Side-chain swaps in a nanobody against UPF0250 protein MOY_02974

A methionine on the last strand of the target, UPF0250 protein MOY_02974, marks a site that also takes in a helix, neighbouring strands and loops. All structures and outcomes here are computer predictions of binding, and none is measured.

Target sequence: MKKDAKKGLRDLRQPAAPPTPKITFPCDYSLKVVGDAAEDFAACVCQVIHRHAPGFDESLIQVVDSRNGRFQSVRIVIKATGEQQLSQLFDALKATGRVHMVV

Starting nanobody: QLQLVESGGGLVQAGGSMRLSCAASGSISGYMVGWHRQAPGKQRELVAAIYDDFTYYDDSVKGRFTISRDNTKNTVYLQMNSLKVEDTAVYYCARSESFYPYGPDYWGQGTQVTVSS

Predicted structure:
């Protein structure tokens, strides 16, 4: 009931959106790796992921072109084992020079 | 603390269009901004994201939705065309680092989009 909102103790601030969940390791971690479209882009991404998150399920990989064909996303689920692992993976993806964002 | 405020939601007929806005109290330049949605009884899902000039769209909205931004207004937009009943959800704006593994750091309060048949 909001009829006291202007006169009294009612807090008028809207609730914040739910906070980002904490990551509890180990877990399945979903990645969408976005870069320039190229015939070898998915292979490039997979090589990096094999180095940093071995044993990921390659059968679940999806490669999706952007609507204008300029970009590709490689969609992957990995077994994440720790913060250091994820940081090293993301640094390695950035170091390829081919990845623009990971969502 | 950065504040994100969504607006532009409401009731719209199937096949219609709507534009959502996400106003930030600080800079969005150099960050990834995404639109997420949560339908009743479902998990929150990423719909679209923008980082610099690079965009990402979920398959369910590709070709119908367009994300864009205006750095001078610290605002990100989601233009939604050819709306379907299944697009009904609370839409959240979120900002994150482009390569940060923990996902978005900041979330807006959400804006309801309801698509009627």
């Amino acid at each position: 009931m909001k009829k006291d909102a202007k006169k009294g103790l009612r807090d008028l601030r809207q609730p914040a959106a739910p906070p980002t969940p904490k990551i509890t390791f180990p877990c399945d971690y979903s990645l969408k790796v976005v870069g320039d479209a190229a015939e070898d882009f998915a292979a490039c991404v997979c090589q990096v992921i094999h180095r940093h998150a071995p044993g990921f399920d390659e059968s679940l990989i999806q490669v999706v072109d952007s609507r204008n064909g300029r970009f590709q996303s490689v969609r992957i689920v990995i077994k994440a084992t720790g913060e250091q692992q994820l940081s090293q993976l993301f640094d390695a993806l950035k170091a390829t020079g081919r990845v623009h964002m990971v969502v | 603390q950065l504040q994100l405020v969504e607006s532009g939601g409401g009731l719209v007929q199937a096949g219609g269009s709507m534009r959502l806005s996400c106003a930030a109290s600080g800079s969005i330049s150099g960050y990834m901004v995404g639109w997420h949605r949560q339908a009743p009884g479902k998990q929150r899902e990423l719909v679209a994201a923008i980082y610099d000039d690079f965009t990402y769209y979920d398959d369910s909205v590709k070709g119908r939705f367009t994300i864009s931004r205006d750095n001078t207004k610290n605002t990100v937009y989601l233009q939604m065309n050819s709306l379907k009943v299944e697009d009904t959800a609370v839409y959240y704006c979120a900002r994150s680092e482009s390569f940060y593994p923990y996902g978005p750091d900041y979330w807006g309060q959400g804006t309801q989009v309801t698509v009627s048949s």

Numbering runs sequentially along each chain, not by an antibody scheme. Initially, the binder's CDR1 and CDR2 meet the target's strands, including that methionine, M101, while CDR3 reaches the helix around target F90. Every swap is made in the incumbent, the best binder so far.

What happens with F99E in CDR3?

Result: The design scores below the start, which remains the incumbent. Binder F99 lies against target K94 and the stretch from V99 to V102. The glutamate variant cannot be placed reliably, so losing this aromatic packing is only a likely explanation.

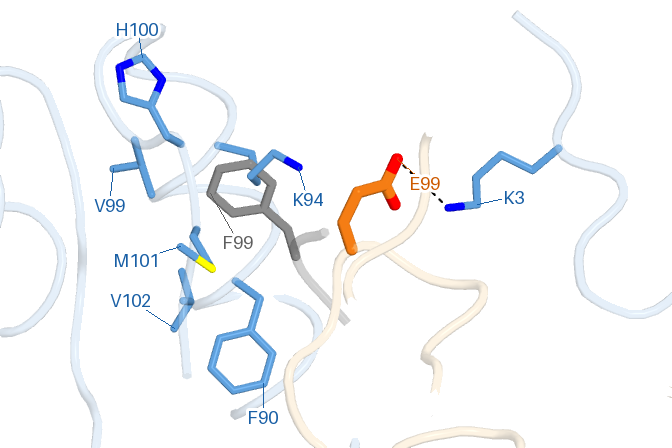
F99E beside target K94 and V99 to V102, with the old side chain gray, the new one orange and target residues blue. Here and below, any dashes link polar atoms that lie close in one sampled model; the description keeps to bonds found in a majority of the models.

How does F54V in CDR2 fare together with P101I in CDR3?

Result: The pair scores far above the start and becomes the incumbent. Binder V54 still meets target F71 and H100. I101 keeps proline's backbone hydrogen bond to target Y29 and its contact with F90, and also reaches L86. Elsewhere, binder D53 gains a salt bridge to target R70. Fuller nonpolar packing on the helix may help, but neither swap can be credited alone.

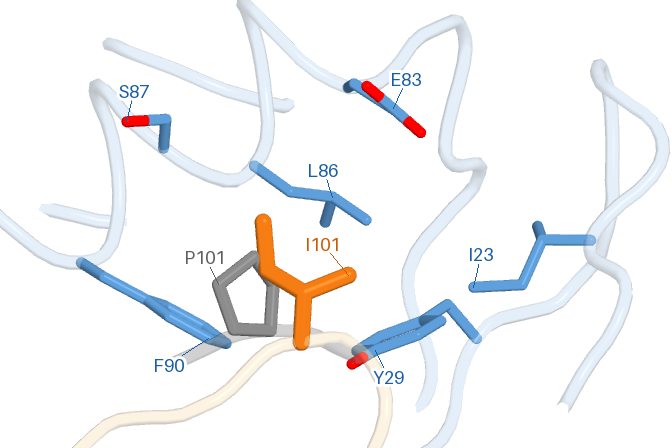
P101I with target Y29, L86 and F90.

What follows from Y51Q in CDR2 plus I101S?

Result: This design scores below the incumbent. Binder residue 51 moves from target H100 to M101. Small, polar S101 only grazes target F90, losing L86 and the bond to Y29. That retreat from the helix is a plausible cause, though Y51Q may contribute.

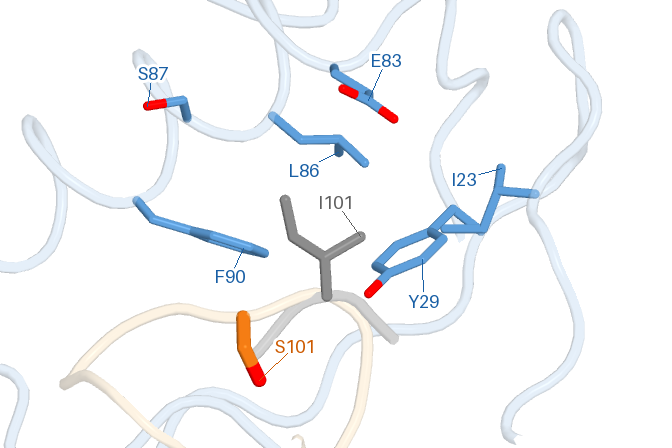
I101S with target Y29, L86 and F90.

Where do Y100W and Y102I, both in CDR3, leave the design?

Result: It scores far below the incumbent. Binder W100 rests on target F90 and V102, which tyrosine hardly reached. I102 also turns to F90, giving up Y102's packing on target P21, I23 and E83 and its hydrogen bond to E83. The losses seem to outweigh the new packing, although the swaps are not tested separately.

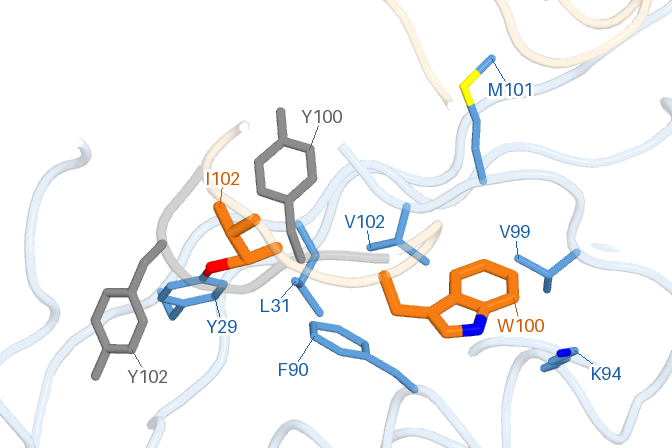
Y100W and Y102I near target Y29, F90 and V102, with the old binder laid onto the new pose.

What if Y51E and I101R introduce charges?

Result: Together they score below the incumbent. Binder E51 trades target H100 for M101. R101 forms a hydrogen bond with target S87 and a salt bridge with D91, but loses Y29 and L86. These polar links may be a poor exchange for isoleucine's fit, with E51's share unknown.

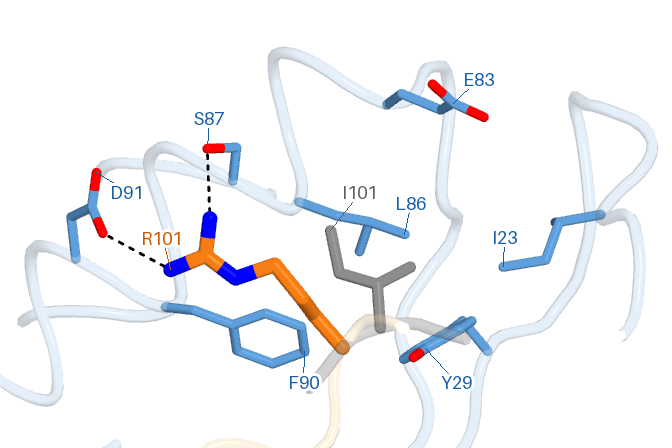
I101R with target S87, F90 and D91.

How does S98F in CDR3 compare?

Result: Phenylalanine scores below the incumbent's serine. Binder S98 touches target M101, hydrogen-bonds to the backbone of H100 and pairs backbone to backbone with V102. F98 lies along target V99 to M101 but makes neither bond, suggesting that packing does not replace bonding to this strand.

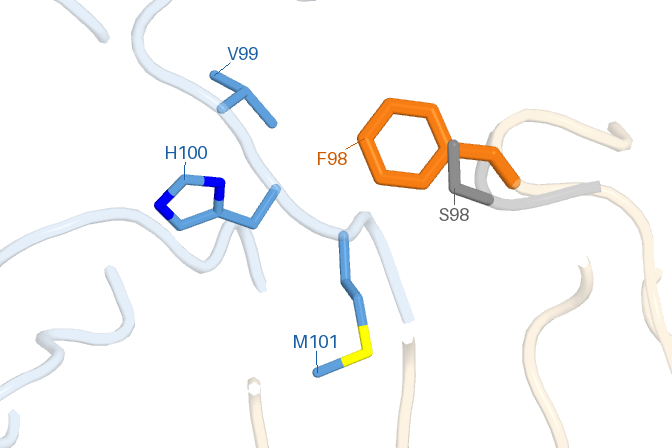
S98F with target V99, H100 and M101.

What does I101Q do alone?

Result: The swap scores below the incumbent. Binder Q101 still touches target F90 but loses L86 and the backbone bond to Y29. This isolates the position and, in line with the serine and arginine designs, suggests that this patch of helix prefers a nonpolar partner.

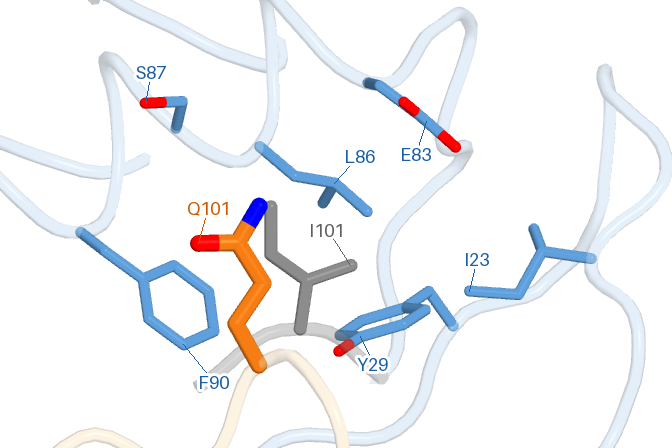
I101Q with target Y29, L86 and F90.

What comes of M32V in CDR1?

Result: Scoring above the incumbent, this design replaces it. The shorter binder V32 keeps target M101 and releases V103, while binder Y56 gains target S73 and R75. A compact side chain may let CDR2 settle against the strands, since valine's own contacts do not explain the gain.

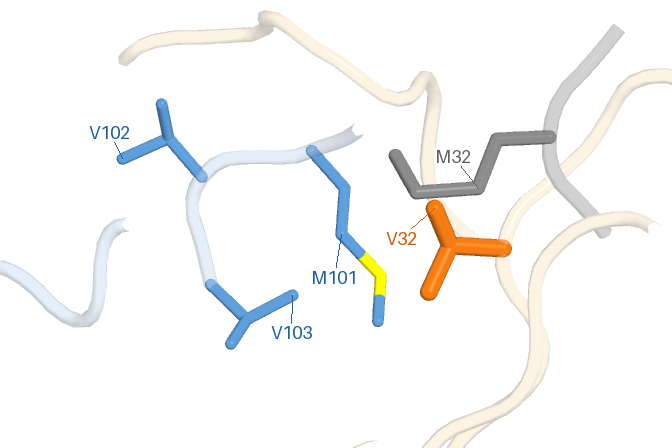
M32V with target M101, V102 and V103.

How does the binder respond to S98Y?

Result: The design scores below the new incumbent. Binder Y98 merely brushes target K94 and H100, losing serine's contact with M101 and backbone pairing with V102. As with phenylalanine, a rigid ring seems to fit poorly beside the strand.

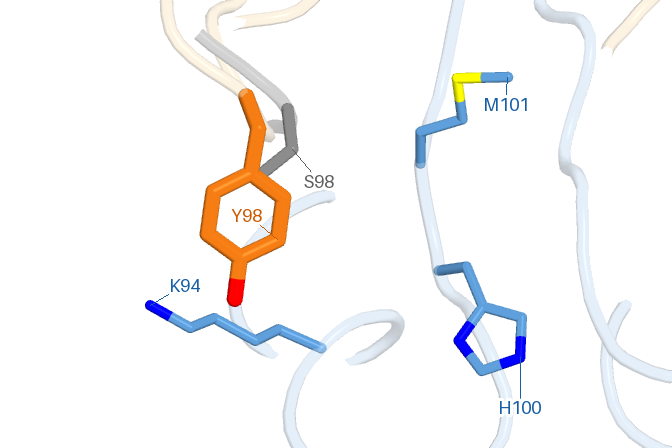
S98Y with target K94, H100 and M101.

And S98R at the same position?

Result: Arginine scores above serine and is carried forward. Binder R98 preserves the contact with target M101 and the pairing with V102. It also hydrogen-bonds to the backbone of H100, which serine no longer does after M32V. A long side chain apparently fits here if it is flexible and can donate hydrogen bonds.

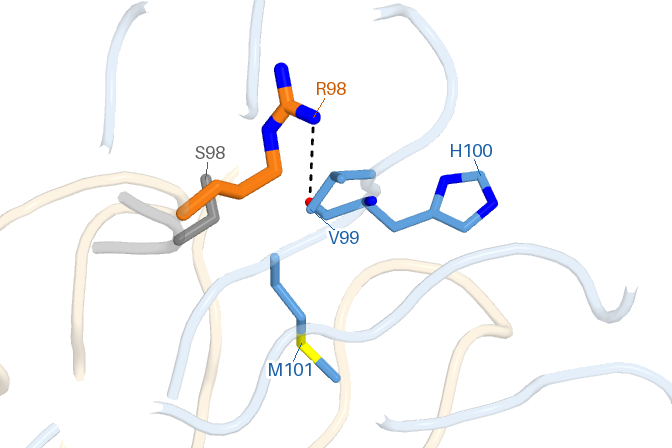
S98R with target V99, H100 and M101.

What is the effect of Y56E in CDR2?

Result: The design scores about level with the incumbent, and tyrosine stays. Binder Y56 spreads over target K32, V34, S73, R75 and V103. E56 keeps K32 and V34, hydrogen-bonds to S73 and forms a salt bridge with R75. On this partly polar surface, those bonds may offset the lost ring.

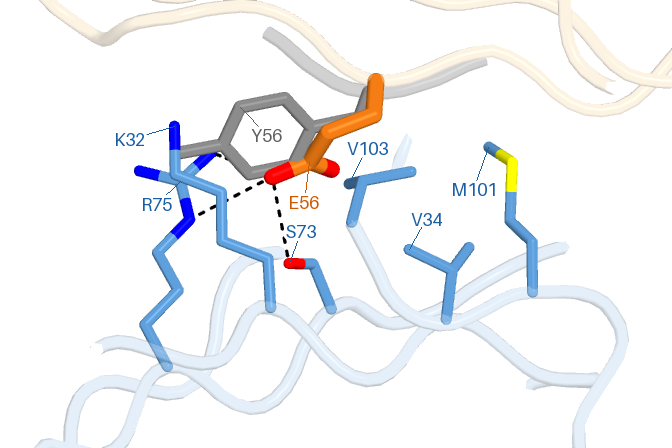
Y56E with target K32, V34, S73 and R75.

What happens when G103Y adds a side chain in CDR3?

Result: This one scores far below the incumbent. Binder G103 has no lasting target contact. Y103 reaches target T20 and P21, but the binder shifts, with its L46 leaving target V103 and its Y56 leaving V34 and S73. Glycine's small size or backbone freedom probably helps the loop sit in place.

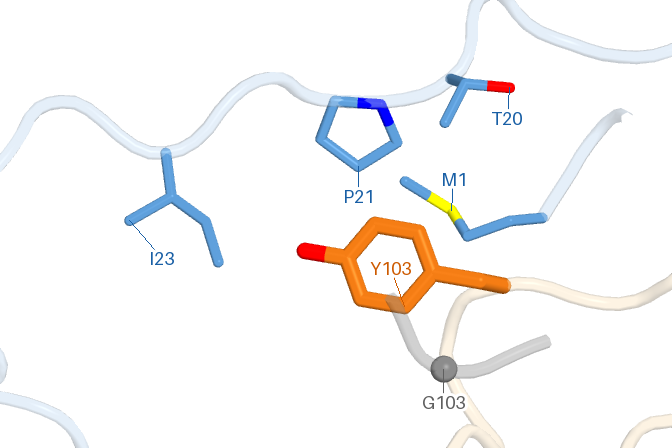
G103Y with target T20, P21 and I23.

How does D53S in CDR2 fare?

Result: There is little change, so the incumbent stands. Binder D53 forms a salt bridge with target R70, whereas serine scarcely reaches R70 or F71. The bridge appears to add little, as often happens when water competes for the charges.

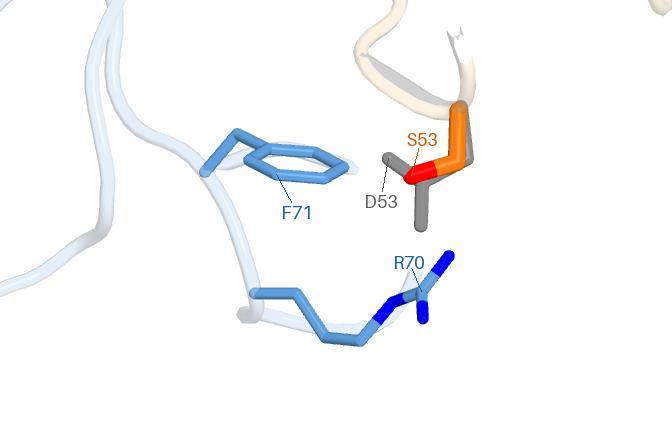
D53S with target R70 and F71.

What does P104K do in CDR3?

Result: Lysine scores below the incumbent's proline. Neither holds a steady contact with the target, yet the pose moves and binder I101 loses target Y29, E83 and L86. Proline restricts the backbone, so it may shape the loop that presents I101.

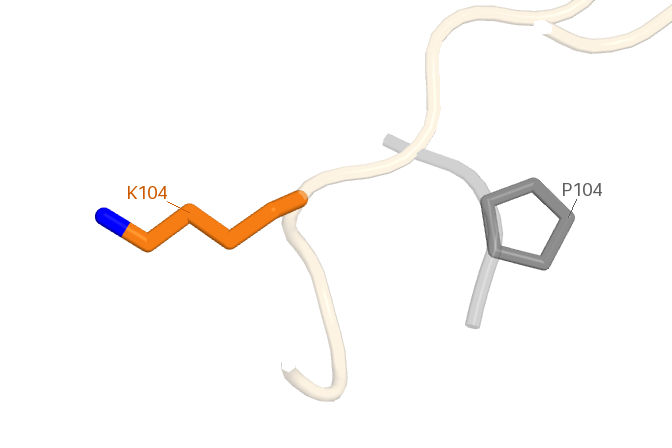
P104K with the old binder laid onto the new pose and no target residue close enough to draw.

What about the opposite charge, P104D?

Result: The design scores far below the incumbent. Binder D104 only skims target T20, and the pose moves again. Binder Y56 and Y57 lose their hold on target R75, and R98 loses its bond to H100. Since both charges do worse, losing proline is the likely shared cause.

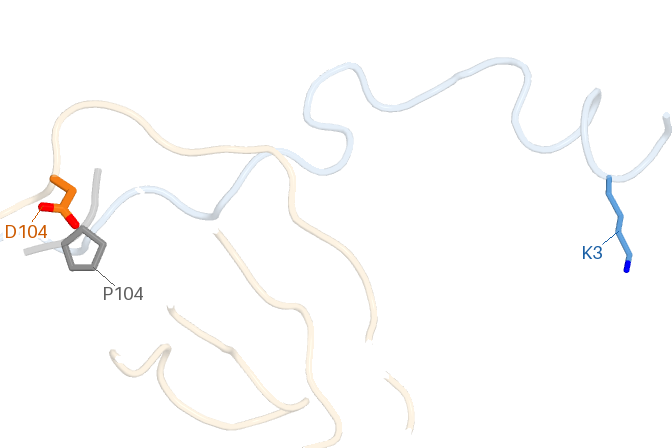
P104D with target K3.

Where does Y56Q combined with R98L land?

Result: The combination scores far below the incumbent. Binder Q56 keeps target K32, V34 and V103 but loses S73 and R75. L98 retains only the backbone pairing with target V102, and its side chain cannot donate a hydrogen bond. Either swap, or both, could be responsible.

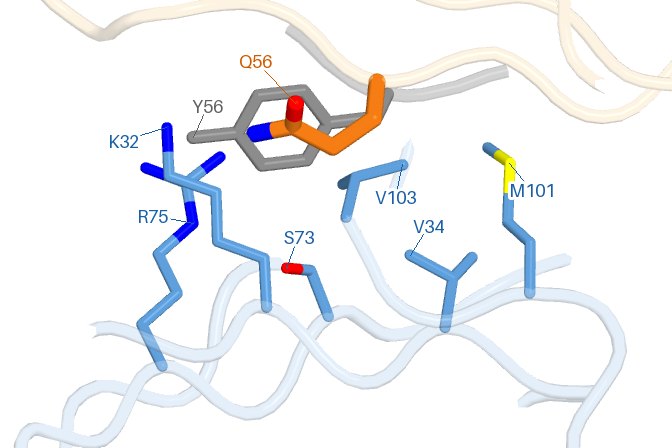
Y56Q with target K32, V34, S73, R75 and V103.

The best design overall carries M32V, F54V, S98R and P101I. It scores far above the start, and its interface is predicted with confidence.

Final nanobody: QLQLVESGGGLVQAGGSMRLSCAASGSISGYVVGWHRQAPGKQRELVAAIYDDVTYYDDSVKGRFTISRDNTKNTVYLQMNSLKVEDTAVYYCARSERFYIYGPDYWGQGTQVTVSS

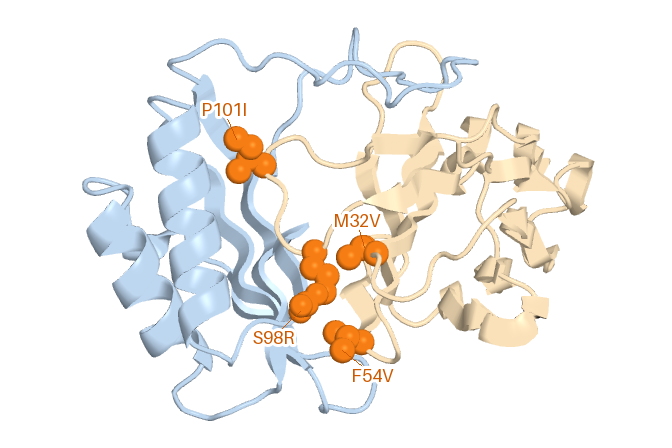
The final complex, with the target pale blue, the binder pale orange and side chains that differ from the start as orange spheres.

Against this target, the predictions favor a CDR3 that spans the helix and the last strand. That means a branched, nonpolar I101 against target L86 and F90, an aromatic F99 against target K94, V99 and V102, and a flexible hydrogen-bond donor, R98, beside target H100. Binder Y102, on target I23 and E83, also looks worth keeping, though it is changed only in a pair.

On the strands, the predictions favor a compact V32 against target M101, accommodate V54 by target F71, and accept tyrosine or glutamate at binder position 56. They disfavor aromatic rings at binder position 98, glutamate at 99 and polar side chains at 101. They also favor keeping binder G103 and P104, which make no steady contact but appear to position the residues that do.